The surface that the binder covered on the target, a plasmid stabilization protein from Alphaproteobacteria, was a stretch of loops and strands bordered by a helix near the C-terminus. It mixed basic side chains with leucines, aromatic rings and a few acids. The binder was an antibody Fv with a heavy chain (HC) and a light chain (LC). All structures and all gains, losses and neutral effects described here were computed, not measured.

The target sequence was: MKTVEIKQRAMDDLREISDYIARDDPSQAESYIAELLKRIAWVGDNPLLYRVRLRWKYDLRIAHHGRYQIVYRADDVSVVILRVAHSSRDLNALLEEIE

The starting design was: VH: QVQLQQSGAELVKPGASVKLSCKASGYTFAGYEMYWVKQRPGQGLEWIGEIWPYDGETNFNEKFKSKATLTVDKSSSTAYMQLSSLTSEDSAVYYCTRQGIKHYWGQGTLVTVSA VL: DIQMTQSPASLSVSVGETVTITCRASENINKLLAWYQQKQGKSPQLLVYAASKLADGVPSRFSGSGSGTQYSLKINSLQSEDFGSYYCQHSNENTVTFGGGTKLEIK

Predicted complex (target, then binder):
């Protein structure tokens, strides 16, 4: 099992998603974030299951959970979660903000 | 150093089949899709299809779905393409390519179909 | 399926001139577009990825631009080694599509 790292920007993304949902339904926000975190853990256990979809500074892979996309990279020792975003978002624009 | 080494040129008769190989080295074979591309003499590039070596799942350009069969042997890090029922329209250079932030292409395999 | 229309099909220009090659997609491809150069008898070589990012080792006289359905490759101050064929490529999770190509000939 590889080490899973969630970058600060992805943590901020999760918080923004939680805040957005909580405006209407706080308990749904909590449960949905738990679902996203479960999916992230599953990605850590299955890092090569998702194909390379974007070519940026890294070979980026995308896992889906509902209408949200989990953008990550994997190497021999780790899985790094870079962004979590609604599928309607322009991924290239999101990735330009990553250092 | 990543390398994609393709099998040698083929001269075949109409109606026959041919199996082309592409041996990969220098990267984790199972972690990247392998693509196959056709180029007829003096013409452009045409995507044939792809294979995901992790589980062998394939995806094809509809034009080639009945023409090409893609397989892999993970133990030898080798991808294969079989072309069936050959006609003169199948005479081309065939490339394997692994794409990512860096792109790697095989040297190409010339297939000549002649009566 | 997504159609990629590349123009012009061929172009004859002099060293030192500026060249623009265009590629139009049949629908929004969200900058998922690459440009390749292919010299006679050689495998294609990547020039540009993500519509505007130069691949390693590519001279700065090459630049890519565009969004939505329209994309361009520009070559400033053309050099003699730039002749050959150029292709745009779009790929998504289901398909890979090449443009028809542009043959660049030096006058």
């Amino acid at each position: 099992m590889k080490t899973v790292e969630i970058k600060q920007r992805a943590m901020d993304d999760l918080r923004e998603i939680s805040d957005y949902i909580a405006r209407d339904d706080p308990s749904q926000a909590e449960s949905y974030i738990a679902e996203l975190l479960k999916r992230i853990a599953w990605v850590g256990d299955n890092p090569l299951l998702y194909r390379v979809r974007l070519r940026w500074k890294y070979d980026l892979r995308i896992a889906h959970h509902g209408r949200y996309q989990i953008v990550y990279r994997a190497d021999d020792v780790s899985v790094v979660i870079l962004r979590v975003a609604h599928s309607s978002r322009d991924l290239n624009a999101l990735l330009e903000e990553i250092e | 150093q990543v390398q994609l080494q393709q099998s040698g040129a083929e001269l075949v008769k109409p109606g026959a089949s041919v199996k082309l190989s592409c041996k990969a080295s220098g990267y984790t074979f199972a972690g990247y899709e392998m693509y196959w591309v056709k180029q007829r003499p003096g013409q452009g590039l045409e995507w044939i299809g792809e294979i995901w070596p992790y589980d062998g799942e394939t995806n094809f350009n509809e034009k080639f779905k009945s023409k090409a069969t893609l397989t892999v042997d993970k133990s030898s890090s080798t991808a294969y393409m079989q072309l069936s029922s050959l006609t003169s329209e199948d005479s081309a250079v065939y490339y394997c390519t692994r794409q990512g932030i860096k792109h790697y292409w095989g040297q190409g395999t010339l297939v000549t179909v002649s009566a | 399926d997504i159609q990629m229309t590349q123009s012009p099909a061929s172009l004859s220009v002099s060293v030192g001139e500026t060249v623009t090659i265009t590629c139009r997609a049949s629908e929004n491809i969200n900058k998922l577009l690459a440009w390749y150069q292919q010299k006679q008898g050689k495998s294609p070589q990547l020039l540009v990825y993500a519509a505007s990012k130069l691949a390693d080792g590519v001279p700065s006289r090459f630049s890519g631009s565009g969004s939505g359905t329209q994309y361009s490759l520009k070559i400033n101050s053309l050099q003699s080694e730039d002749f050959g064929s150029y292709y745009c490529q779009h790929s998504n999770e289901n398909t890979v599509t090449f443009g028809g190509g542009t043959k660049l000939e030096i006058k």

Residues were numbered sequentially along each chain, not by an antibody scheme, and those without an HC or LC label belong to the target. Initially, HC E33, HC E50 and HC E57 formed salt bridges with R51, HC I101 lay against W56, K57 and D59, and the LC reached from R53 and R55 to E96. Each design was made from, and compared with, the best one so far, termed the baseline.

The first design combined HC E33->Q, HC W52->F, HC I101->Y and LC N30->Y, and predicted binding was improved. HC Q33 gave up salt bridges to R51 and R53 but stayed against R51 and hydrogen-bonded to the V52 backbone. HC F52 touched L49 and Y50 as well as R51. HC Y101 exchanged W56 and K57 for Y58 while keeping D59, and LC Y30 rested on N92, which the asparagine had only grazed. Elsewhere, HC Y35 gained a hydrogen bond to R55 and HC Y32 lost its bond to D59. Broader packing may have outweighed the lost ion pairs, although no single change could be credited. All four entered the baseline.

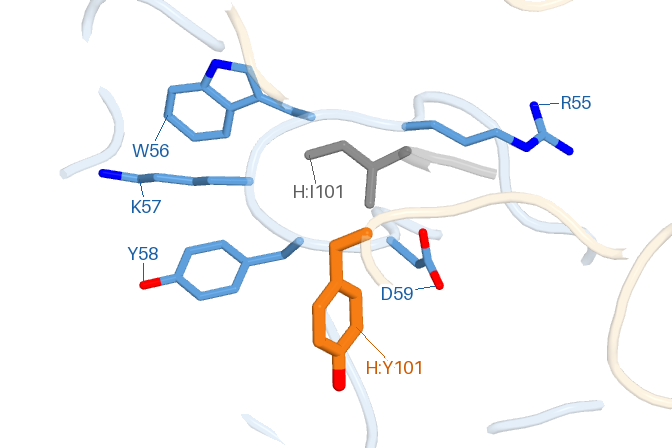
HC I101->Y is shown beside target residues R55 to D59, with the old side chain gray, the new one orange and the target blue. These views use one predicted model apiece and draw its polar contacts as dashes; the text counts only contacts that most of the models share.

With HC K102->R, predicted binding was essentially unchanged. Neither side chain held a lasting contact with the target, which probably explained the indifference, although neighbouring HC Y101 picked up K57. The baseline kept its lysine.

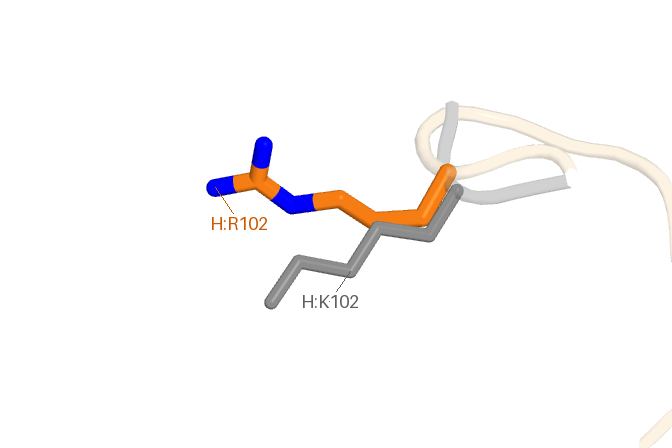
HC K102->R is shown with no target residue near enough to draw.

A design pairing HC Y35->E with HC F52->D was predicted to bind far worse and was set aside. It could not be placed reliably on the target, so its new contacts were unknown. The changes removed rings that had lain on R55 and on L49, Y50 and R51, and a small, charged aspartate was plausibly a poor cover for the latter, partly hydrophobic patch.

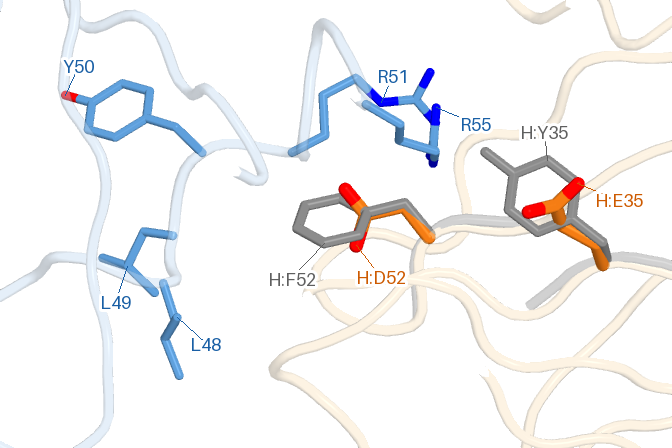
HC F52->D and HC Y35->E are laid onto the baseline pose near target residues L48 to R51 and R55.

When HC G31->S accompanied LC Y30->T, predicted binding was greatly reduced, and neither was retained. No dependable complex emerged. In the baseline, the glycine backbone had hydrogen-bonded to R61 and the tyrosine had covered N92. An added side chain might have disturbed that backbone, or threonine might have been too short to replace the ring.

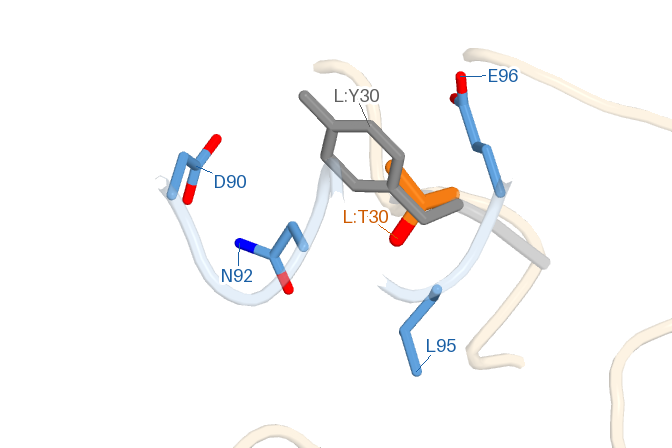
LC Y30->T is overlaid on the baseline pose with target residues D90, N92, L95 and E96.

HC Q33->K, made alone, sharply reduced predicted binding and left the binding mode uncertain. Glutamine had fitted against R51 and V52 and bonded to the V52 backbone. Lysine would have replaced that amide with a positive charge beside R51, a likely source of repulsion. The glutamine stayed.

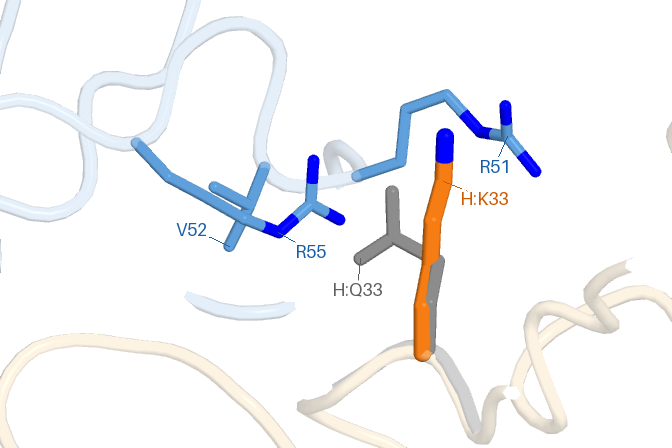
HC Q33->K is placed on the baseline pose among target residues R51, V52 and R55.

The design carrying HC Q99->D and LC E93->Y was predicted to bind worse. HC D99 formed a salt bridge with R55, which the glutamine had scarcely reached, but HC Y35 no longer packed against that arginine. LC Y93 made only a main-chain hydrogen bond with R53, whereas the glutamate had paired with its charge and touched R53, L54 and L91. The losses apparently exceeded the gain, and the baseline stood.

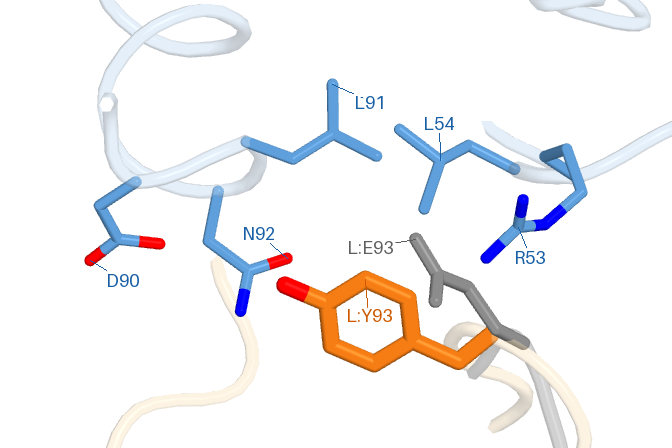
LC E93->Y appears with target residues R53, L54 and D90 to N92.

After HC Y101->E, predicted binding was about the same. Glutamate preserved the packing on Y58 and D59 and the hydrogen bond from its own backbone to D59. It added a bond to the D59 backbone but also brought like charges together, effects that may have cancelled. Tyrosine was kept, though its ring seemed dispensable.

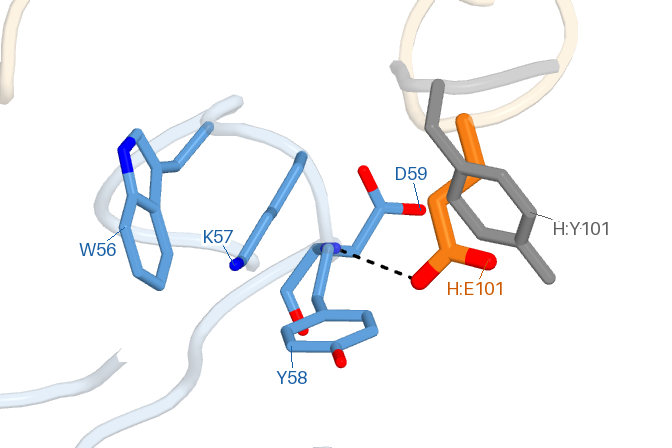
HC Y101->E is drawn next to target residues W56 to D59.

Together, HC G31->H, HC Y32->F, HC Q33->N and HC Y101->F greatly reduced predicted binding and were discarded. Without a trustworthy structure, the cause could only be inferred. HC Y32 had made merely glancing contacts and HC Y101 had tolerated a more drastic replacement, so suspicion fell on the added bulk near R61 and on an amide perhaps too short to reach V52.

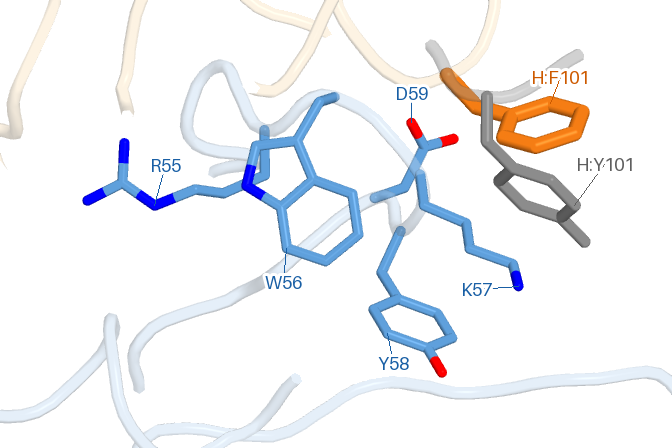
HC Y101->F is shown against target residues R55 to D59.

For HC G31->Y with HC F52->S, predicted binding was much reduced, and the baseline was retained. The modelled placement was unreliable. Tyrosine could have crowded the backbone contact with R61, while serine offered little to replace the ring over L49, Y50 and R51. Either might have sufficed.

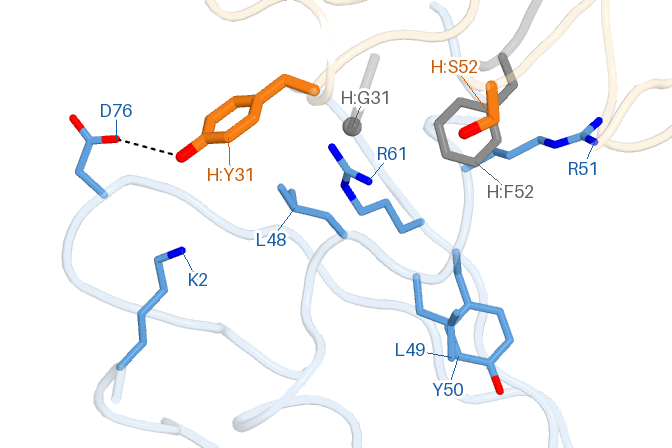
HC G31->Y and HC F52->S are shown with target residues including L48 to R51 and R61.

The next design introduced HC Y35->D and HC Y54->R and was predicted to bind better. Aspartate replaced the tyrosine's hydrogen bond and packing at R55 with a salt bridge, and HC E50 now paired with R55 too. HC R54 lay on L49, as the tyrosine had. The acidic setting for R55 was the likelier explanation, though it was not isolated, and it suggested that the earlier design with HC E35 had suffered from losing HC F52 or from glutamate's extra length. Both changes were carried forward.

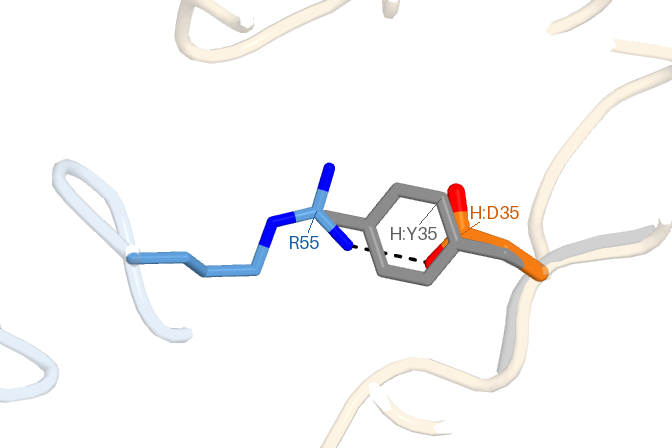
HC Y35->D is shown beside target residue R55.

Combining HC G31->E with LC S52->E strongly reduced predicted binding, yielded no well-defined complex and left the baseline in place. LC S52 had made no persistent contact, so loss of the glycine that bonded to R61 was the more probable cause. Even a charge complementary to that arginine apparently did not compensate.

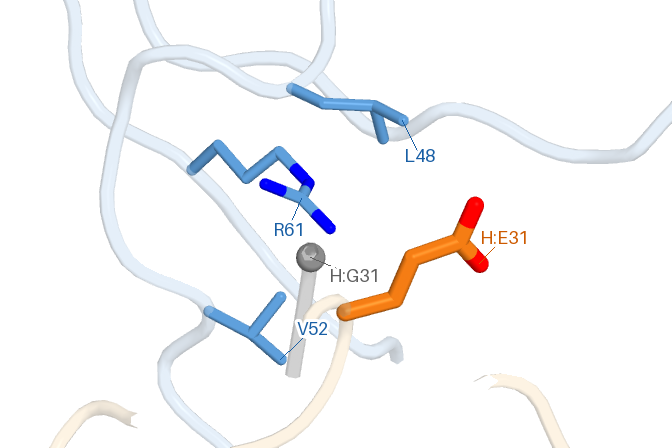
HC G31->E appears among target residues L48, V52 and R61.

With the single change HC Q99->L, predicted binding was improved. Glutamine had only brushed R55 and D59, whereas leucine packed against R55. Arginine has a hydrocarbon stem and a flat face as well as a charge, so this nonpolar contact probably complemented the existing salt bridges. HC R54 also gained a hydrogen bond to the L48 backbone, and LC E93 gained contact with L54. This design became the baseline.

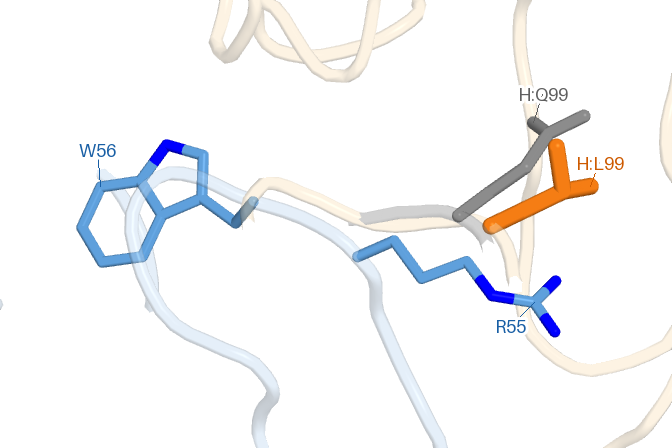
HC Q99->L is drawn with target residues R55 and W56.

A design with HC Q33->E, HC R54->G, HC L99->R and HC Y101->F was predicted to bind much worse and was not adopted. Its contacts could not be assigned with confidence. Arginine in place of leucine would have set a positive charge against R55, and glycine removed the side chain lying by L48 and L49. These seemed more disruptive than losing a hydroxyl near Y58 or restoring the starting glutamate.

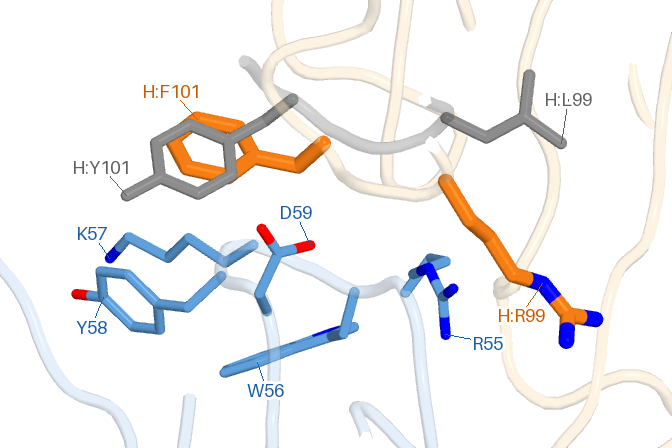
HC Y101->F and HC L99->R are shown along target residues R55 to D59.

HC F52->I, HC L99->W, LC A50->K and LC S91->D jointly caused a large reduction in predicted binding, and none was kept. No convincing arrangement was found. Lysine would have added bulk and like charge where alanine had sat against W56 and K57, tryptophan may have overfilled the space beside R55, and isoleucine lacked the ring that had covered L49 to R51. The effect of aspartate, where serine had hardly touched R55, was unclear.

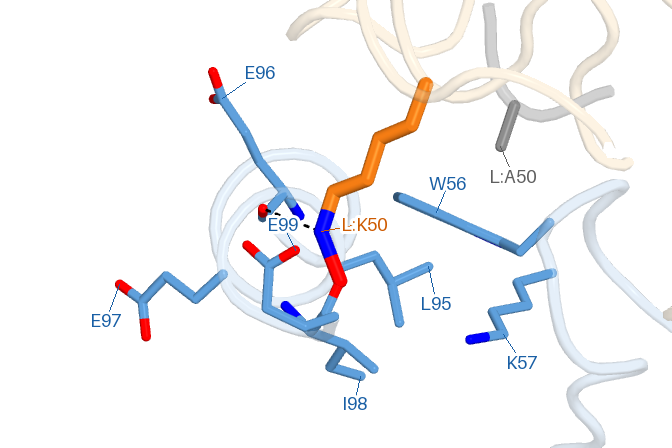
LC A50->K is shown with target residues W56, K57 and L95 to E99.

With HC D35->W, HC F52->E, HC R54->F and HC R98->N, the Fv was predicted to bind far worse, and the baseline held. Its position on the target was unresolved. The changes removed an acid paired with R55, the ring over L49 to R51, the arginine bonded to L48 and an arginine at the edge of D59, so several losses could have contributed.

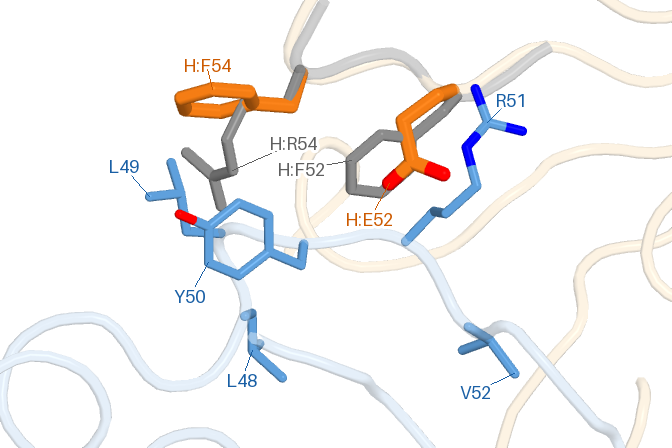
HC F52->E and HC R54->F are superimposed on the baseline pose near target residues L48 to V52.

The best design overall therefore carried HC E33->Q, HC Y35->D, HC W52->F, HC Y54->R, HC Q99->L, HC I101->Y and LC N30->Y. It was predicted to bind far better than the start, through a confidently modelled interface.

Its sequence was: VH: QVQLQQSGAELVKPGASVKLSCKASGYTFAGYQMDWVKQRPGQGLEWIGEIFPRDGETNFNEKFKSKATLTVDKSSSTAYMQLSSLTSEDSAVYYCTRLGYKHYWGQGTLVTVSA VL: DIQMTQSPASLSVSVGETVTITCRASENIYKLLAWYQQKQGKSPQLLVYAASKLADGVPSRFSGSGSGTQYSLKINSLQSEDFGSYYCQHSNENTVTFGGGTKLEIK

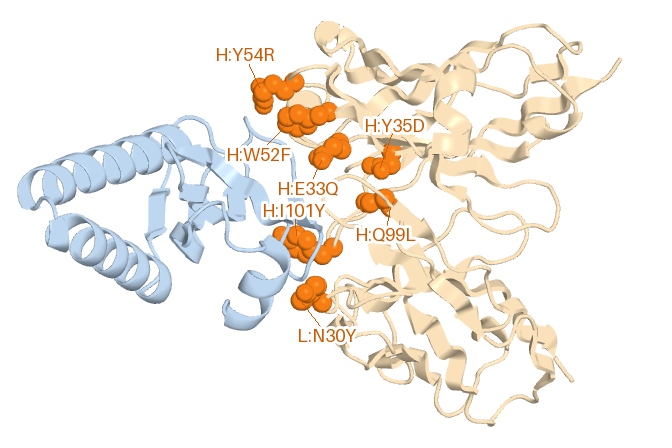
The whole final complex is shown with the target pale blue, the binder pale orange and the side chains that differ from the start as orange spheres.

Taken together, the predictions favored a binder that met the target's arginines with both charge and packing. R55 was served by acids at HC 35 and HC 50 and by leucine at HC 99, the only improvement traced to a single change. The stretch from L48 to V52 suited a phenyl ring at HC 52, neutral glutamine at HC 33 and a long, hydrogen-bonding side chain at HC 54, with HC D55 pairing with R51. An acid at LC 93 met R53, tyrosine at LC 30 covered N92, and nonpolar LC L32 and LC A50 lay against W56. HC 101 accepted tyrosine or glutamate against Y58 and D59, and HC 102 accepted lysine or arginine.

The predictions most directly disfavored lysine at HC 33. On the weaker evidence of combined changes, they also argued against replacing the glycine at HC 31, removing the ring at HC 52 or the acid at LC 93, and placing positive or very bulky side chains at HC 99 or LC 50, opposite the target's R55 and K57.